The target is phosphohistidine phosphatase from Brevibacterium.

Target sequence: MPYLVIGRHAKADRPPVDDFDRPLTDGGFAEAARLGEFLTDYPLDCLISSAALRTMQTAQGVADAFAKAGTELEVRADGALYDSDVDDWVEVISTIPADSTGAYIVGHEPTVSEVITELCADFELNTKFRPSSIAIFDLPAWGVAAGGFPQPEIHCFRE

Starting minibinder sequence: SNLLKEIEKEFEFIQKKIDNLKDIPNKGDRKLLGEVPEGKHEKLVHKYKKENKKHGLVSEEELQEKMKEFEKIREKFKKQIEEKLK

Folding the sequences together gives this model.
């Protein structure tokens, strides 16, 4: 039964650069490291990120934690996840290998929250999905239709 | 035409980012930052496809020709990034 982990990037800085190039703050890197350490308890073999720097840095923090735990994972950048909609996310999910045991996909608000509520129609997200937040779906298979996902576990790695 | 000019401007900006990769001393940071320009190219191509679907800006034949052109540009960026990471 594969795991799908959907998340928002860790806390990002706002230096005078294009939005696409905004990096994480020092606190954001710490959030990504805690997230990564937590996720090593799951059998993830697929890391997918929006191509923006802040999401790539968040996913790299996860990859670094897995490397420290003995598993080398590459971050797959996907430009369609920047300024994306729910259909873009459904398409990216469809590209996860059928034999994957778990995947982590990181993107941006408000779309991450919209995706979660579209995937699990009975789920009510009562608070904003803060930086470093994740939703963990324990799926019976990758072929579950949008709207039919089980209730997710929600976690956040802010201080 | 206005959208294509925006995309050309963004490709010039992406090129400047790639040119500056050699100035980053940490090899790991160079690799990470090299993936960002390539992803931005993919996002721009995706935006072009979505706008064309919504507004019918060009024929299907012209769309196919533009997609081939974008693929050539992507391959050029990939090669340049790979060279800077060596």
């Amino acid at each position: 039964m594969p795991y799908l982990v959907i998340g928002r990037h860790a806390k990002a800085d706002r230096p005078p650069v294009d939005d696409f190039d905004r990096p994480l703050t020092d606190g954001g890197f710490a959030e990504a490291a805690r997230l990564g350490e937590f996720l090593t308890d799951y059998p993830l073999d697929c890391l997918i990120s929006s191509a923006a720097l802040r999401t790539m840095q968040t996913a790299q923090g996860v990859a670094d934690a897995f490397a420290k735990a003995g598993t080398e994972l590459e971050v797959r950048a996907d430009g369609a996840l920047y300024d994306s909609d729910v259909d873009d996310w459904v398409e990216v999910i469809s590209t996860i290998p059928a034999d994957s045991t778990g995947a982590y996909i990181v993107g941006h608000e408000p779309t991450v929250s919209e995706v979660i509520t579209e995937l699990c129609a009975d789920f009510e997200l009562n608070t904003k999905f803060r930086p470093s937040s994740i939703a963990i779906f324990d799926l019976p298979a990758w072929g579950v239709a949008a709207g039919g996902f089980p209730q997710p576990e929600i976690h956040c790695f802010r201080e | 035409s206005n959208l294509l000019k925006e995309i050309e401007k963004e490709f010039e900006f992406i090129q400047k980012k790639i040119d500056n990769l050699k100035d980053i001393p940490n090899k790991g940071d160079r690799k990470l930052l090299g993936e960002v320009p390539e992803g931005k190219h993919e996002k721009l191509v995706h935006k072009y496809k979505k706008e064309n679907k919504k507004h019918g800006l060009v024929s299907e034949e012209e769309l196919q020709e533009k997609m081939k052109e974008f693929e050539k540009i992507r391959e050029k960026f990939k090669k340049q990034i790979e060279e800077k990471l060596k």

Nothing here has been measured: the structures and the outcomes are all computed predictions.

## Val36 to Arg

The first mutant swaps Val36 to Arg in helix 2 of the binder. The starting design has no reliable placement on the target, so the valine has no contacts to describe. Provided this swap is present, the binder's hold on the target is predicted to loosen. The mutant cannot be placed reliably either, which leaves the loss unexplained. The starting design remains the incumbent, the best design so far and the one on which the next mutant is built.

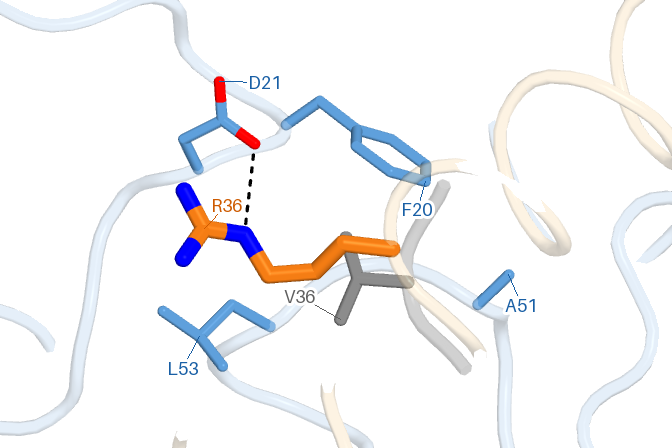
Val36 to Arg, with the old side chain in gray, the new one in orange, and target residues Phe20, Asp21, Ala51 and Leu53 in blue. These views use one predicted model apiece and draw its polar contacts as dashes; the text counts only contacts that most of the models share.

## Phe13 to Tyr and Glu35 to Gln

This mutant combines Phe13 to Tyr in the binder's helix 1 with Glu35 to Gln in helix 2. Neither old residue has contacts that can be trusted. Carrying both swaps, the binder is expected to attach to the target far more firmly.

It now takes up a defined pose. Tyr13 lies against the target's Asp18 and Asp21 and hydrogen bonds to Asp21, while Gln35 rests on the target's Met56. The added hydroxyl suits an aspartate partner, and shedding a negative charge may help on this acidic surface, but the mutant cannot separate the two effects. It becomes the incumbent, and both swaps carry forward.

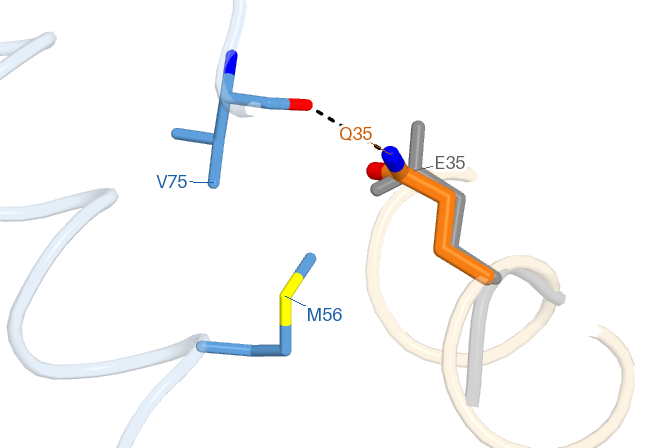
Glu35 to Gln, with target residues Met56 and Val75.

## Tyr13 to His

Swapping Tyr13 to His replaces the ring that contacts the target's Asp18 and Asp21. The model says this leaves the interface about as strong as before. His13 keeps no consistent contact, and the binder's Glu10 no longer sits close to the like charge of the target's Asp18. Relief of that repulsion might offset the lost hydrogen bond, or the tyrosine's contacts may simply be worth little. The incumbent keeps Tyr13.

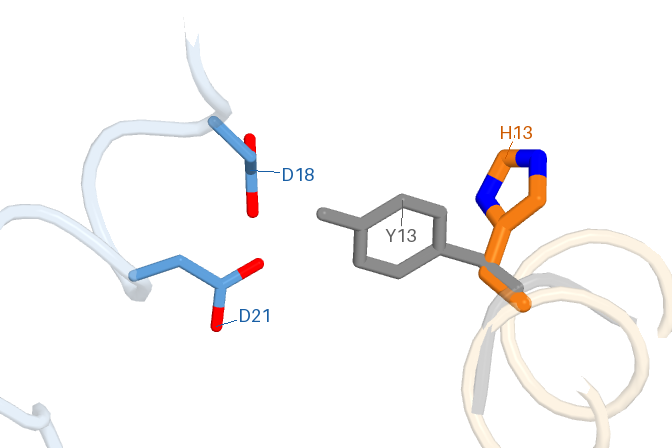
Tyr13 to His, with target residues Asp18 and Asp21.

## Val36 to Tyr

In the incumbent, Val36 nestles against the target's Phe20 and Leu53, both hydrophobic residues in helices. The binder is modified by swapping Val36 to Tyr, and its predicted affinity falls sharply. The mutant no longer has a dependable pose. A likely reading is that this patch accommodates a compact side chain and lacks room for a large ring, which would also fit the loss with the long, charged arginine. Val36 stays.

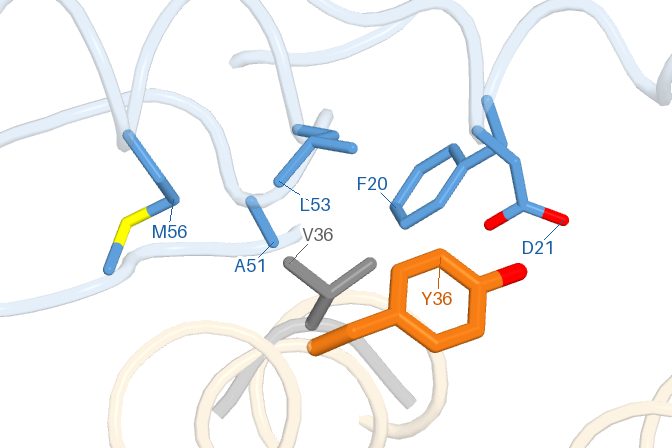
Val36 to Tyr, laid onto the incumbent's pose, with target residues Phe20, Asp21, Ala51, Leu53 and Met56.

## Lys17 to Arg and Lys50 to Gly

The swaps here are Lys17 to Arg in helix 1 and Lys50 to Gly in helix 2. Lys17 forms a salt bridge with the target's Asp21, and Lys50 does so with its Asp85 and Asp88. What happens to predicted binding with this pair is that it goes down steeply.

The binder adopts a different pose, in which Arg17 lies on the target's Phe20 and Ala51 and hydrogen bonds to the Ala51 backbone. Gly50 has no lasting contact. Glycine gives up the charge pairing and may destabilize the helix, while arginine may favor the other pose, so either swap could be responsible. Neither carries forward.

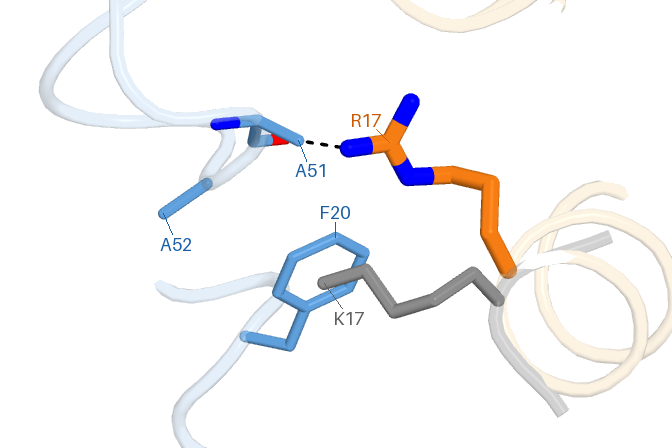
Lys17 to Arg, with the incumbent laid onto the mutant's pose beside target residues Phe20, Ala51 and Ala52.

## Lys31 to Asn

Lys31, in the binder's helix 2, forms a salt bridge with Glu74 in a target loop. The prediction flags Lys31 to Asn as making possibly no difference to affinity. Asn31 finds no regular partner, and the binder's Leu33 leaves the target's Leu53, but Gln35 gains the target's Ala77 and Lys43 gains its Phe20. These shifts may balance out, or the salt bridge may contribute little. The incumbent is unchanged.

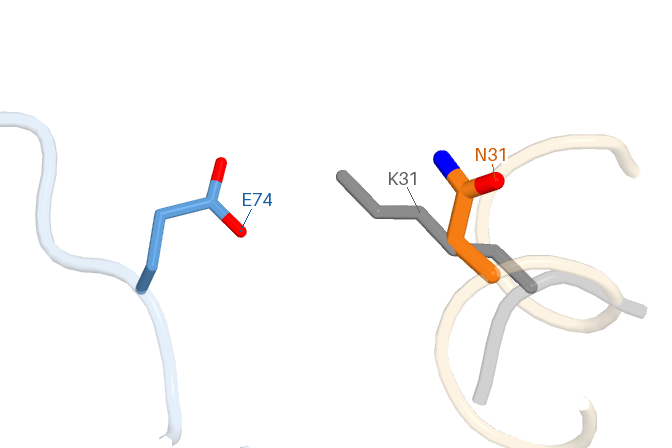
Lys31 to Asn, with target residue Glu74.

## Glu42 to Gln

The binder's Glu42, in helix 2, touches the target's Gly79 and hydrogen bonds to its backbone, close to the negative charge of the target's Asp78. With Glu42 to Gln present, the binder's hold is predicted to stay about the same.

Gln42 keeps the hydrogen bond and removes the like-charge pairing, but loses the packing against Gly79. The binder's Tyr13 also comes off the target's Asp18. Any repulsion therefore seems mild, or its relief is cancelled by the lost packing. Glu42 stays.

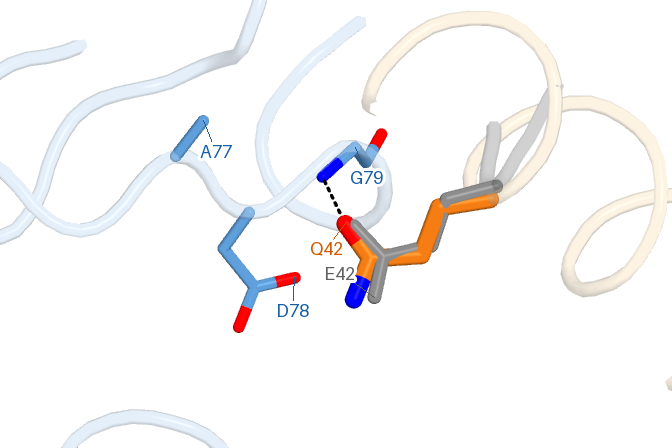
Glu42 to Gln, with target residues Ala77, Asp78 and Gly79.

## Leu33 to Pro

Leu33, in the binder's helix 2, makes a hydrophobic contact with the target's Leu53. Carrying Leu33 to Pro, the binder is expected to attach far less firmly, and the model cannot settle on where it sits. Proline lacks the backbone NH needed for helical hydrogen bonding, so it probably distorts the helix that supplies most of the interface. The lost contact alone is an unlikely cause, since it also disappears in the Lys31 to Asn mutant at no evident cost. The incumbent keeps Leu33.

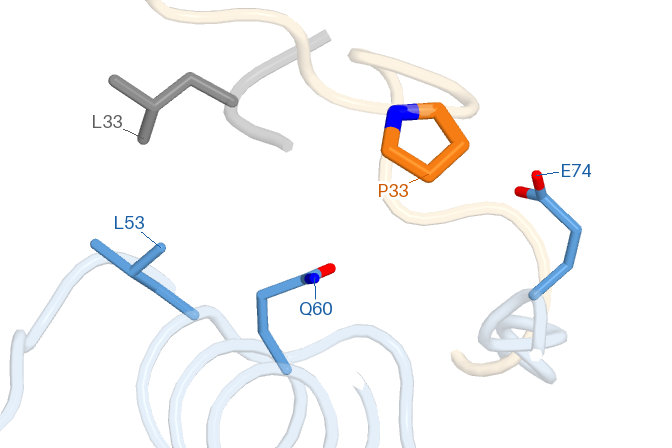
Leu33 to Pro, laid onto the incumbent's pose, with target residues Leu53, Gln60 and Glu74.

## Lys43 to Tyr

The binder's Lys43, in helix 2, lies along the target's Gly79 and Tyr82 without forming a salt bridge. The model says Lys43 to Tyr greatly strengthens the interface. Tyr43 keeps those partners and also reaches the target's Phe20 and Asp83. The site appears to reward packing, and a broad, rigid ring probably fits among the target's aromatic side chains better than a flexible lysine. This mutant becomes the incumbent.

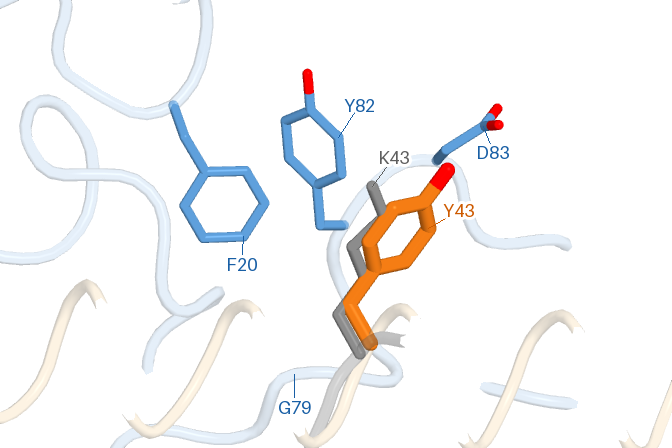
Lys43 to Tyr, with target residues Phe20, Gly79, Tyr82 and Asp83.

## Tyr43 to Leu

The binder's Tyr43 now spans the target's Phe20, Gly79, Tyr82 and Asp83. The next modification is Tyr43 to Leu, and computed affinity falls. Leu43 retains Phe20, Gly79 and Tyr82 but does not reach Asp83.

Elsewhere, the binder's Lys47 forms a salt bridge with that aspartate, Gln35 hydrogen bonds to the backbone of the target's Val75, and Tyr13 loses the target's Asp18. The new polar contacts apparently cannot replace the ring, which suggests that position 43 needs reach or flatness as well as hydrophobicity. Tyr43 stays.

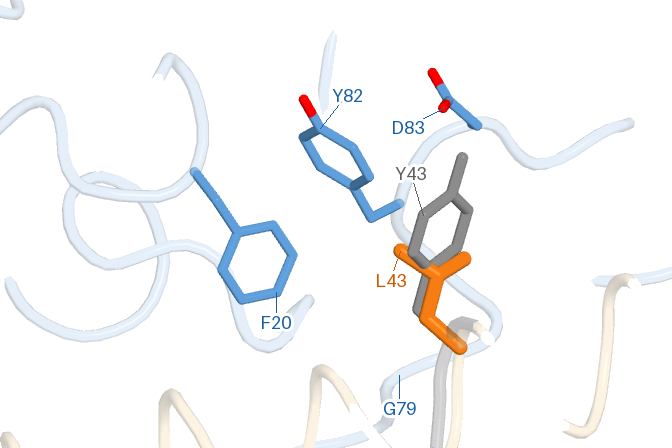
Tyr43 to Leu, with target residues Phe20, Gly79, Tyr82 and Asp83.

## Tyr13 to Ser

Tyr13 to Ser keeps a hydroxyl but greatly shortens a side chain that touches the target's Asp18 and Asp21 and hydrogen bonds to the latter. The model flags this swap as possibly neutral for affinity. Ser13 makes no persistent contact, while the binder's Gln35 gains a hydrogen bond to the backbone of the target's Val75. Together with the histidine result, this suggests that the contacts at position 13 are dispensable. The incumbent stands.

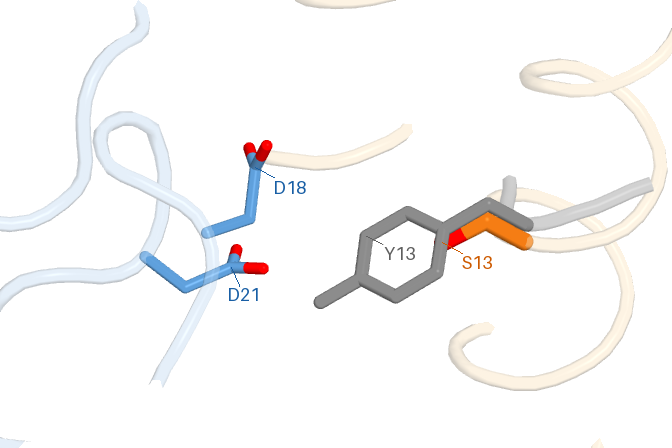
Tyr13 to Ser, with target residues Asp18 and Asp21.

## Asp23 to Asn

Asp23, in the binder's helix 1, has no regular contact with the target. Provided Asp23 to Asn is the only change, the binder's predicted hold remains much as it is. Asn23 does not engage the target either, so the charge removed is probably too remote to matter. The swap is not carried forward.

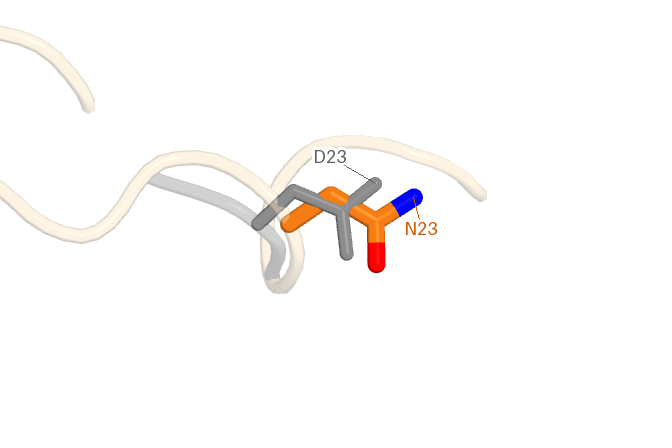
Asp23 to Asn, with no target residue near enough to be drawn.

## Pro37 to Tyr

Pro37 sits within the binder's helix 2, next to Val36, and makes no consistent contact with the target. Carrying Pro37 to Tyr, the binder is expected to attach more firmly.

Tyr37 only grazes the target's Asp21, but its neighbors gain contacts: Gln35 hydrogen bonds to the backbone of the target's Val75, and Val36 meets the target's Met56. The benefit may owe less to the tyrosine than to removing a proline, which could let the helix seat better. This mutant becomes the incumbent.

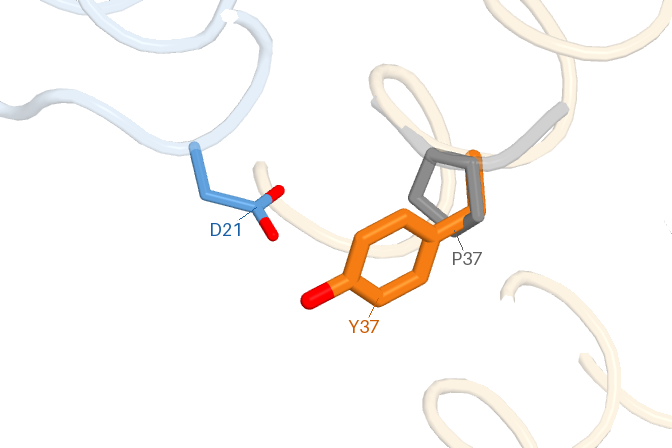
Pro37 to Tyr, with target residue Asp21.

## Glu42 to Tyr

The binder's Glu42 still touches the target's Gly79, hydrogen bonds to its backbone and lies near the target's Asp78. The model says Glu42 to Tyr leaves the strength of the interface roughly intact. Tyr42 rests on the target's Gly79 and Ala80, with neither the hydrogen bond nor the like-charge pairing, in what looks like an even trade. As with glutamine, removing the charge brings no clear gain, and the incumbent keeps Glu42.

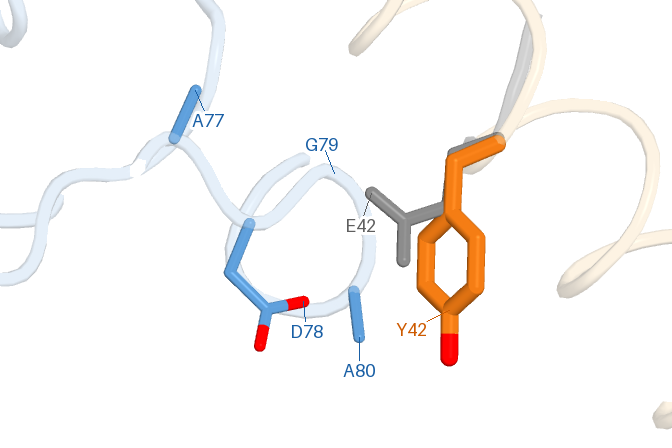
Glu42 to Tyr, with target residues Ala77, Asp78, Gly79 and Ala80.

## Tyr13 to Trp and Tyr43 to Ile

In the incumbent, Tyr13 touches the target's Asp18 and hydrogen bonds to its Asp21, while Tyr43 covers its Phe20, Gly79, Tyr82 and Asp83. The binder is modified through Tyr13 to Trp and Tyr43 to Ile together, and its modelled affinity falls a long way.

Trp13 contacts Asp18 and Asp21, with the hydrogen bond now going to Asp18. Ile43, like leucine, misses Asp83. The binder's Lys40 loses its salt bridge to Asp18, and its Glu10 is no longer near that residue. Earlier mutants make the missing ring at 43 the likelier cause, though the bulky tryptophan could contribute. Neither swap is kept.

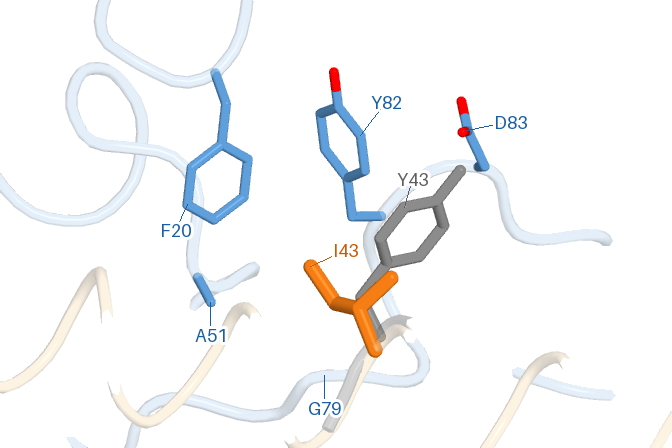
Tyr43 to Ile, with target residues Phe20, Ala51, Gly79, Tyr82 and Asp83.

## Glu10 to Lys and Val36 to Phe

This mutant pairs Glu10 to Lys in helix 1 with Val36 to Phe in helix 2. Glu10 lies near the like-charged Asp18 of the target, and Val36 sits against the target's Leu53 and Met56. With these swaps, predicted binding goes down by a large margin.

Lys10 only brushes Asp18. Phe36 contacts the target's Phe20, Asp21, Ala51, Ala52 and Leu53, but not Met56. The binder's Lys40 takes over the Asp21 salt bridge from Lys17, and Tyr43 gains a hydrogen bond to the target's Asp83, while Tyr13 comes off Asp18 and Leu33 comes off Leu53. A ring at 36 may wedge the surfaces out of fit, consistent with the tyrosine result, but an effect of Lys10 cannot be excluded. The incumbent stands.

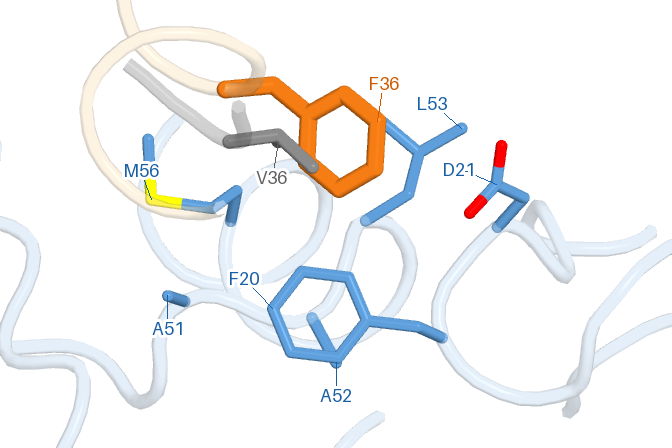
Val36 to Phe, with target residues Phe20, Asp21, Ala51, Ala52, Leu53 and Met56.

## The design and what the predictions favor

The best design overall carries Phe13 to Tyr, Glu35 to Gln, Pro37 to Tyr and Lys43 to Tyr. It is predicted to bind far better than the start, and its interface is modelled with confidence.

Final sequence: SNLLKEIEKEFEYIQKKIDNLKDIPNKGDRKLLGQVYEGKHEYLVHKYKKENKKHGLVSEEELQEKMKEFEKIREKFKKQIEEKLK

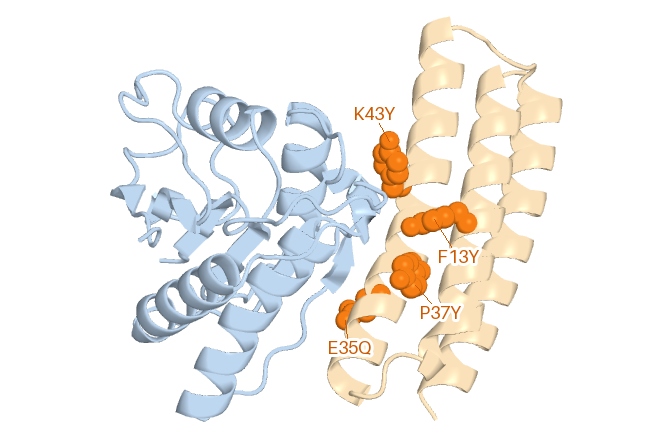
The whole final complex, with the target in pale blue, the binder in pale orange, and side chains that differ from the start as orange spheres.

The predictions favor a binder that presents a proline-free helix 2 to the target. The clearest preferences are for tyrosine at binder position 43, reaching from the target's Phe20 to its Tyr82 and Asp83, and for a compact hydrophobic residue such as valine at 36, against the target's Leu53 and Met56. Neutral glutamine at 35 appears to suit the target's Met56 and Val75 backbone, although that swap is never tested alone. The binder's Leu32 and Leu33 extend the packing on this patch.

Around this core, binder lysines at 17, 40 and 50 pair with target aspartates, and His46 hydrogen bonds to the target's Asp88. These suit the acidic surface, but no mutant isolates their value. Binder positions 13, 23, 31 and 42 tolerate the single swaps tried. The predictions argue against proline in the contact helix, large side chains at 36, and leucine, lysine or probably isoleucine in place of the ring at 43.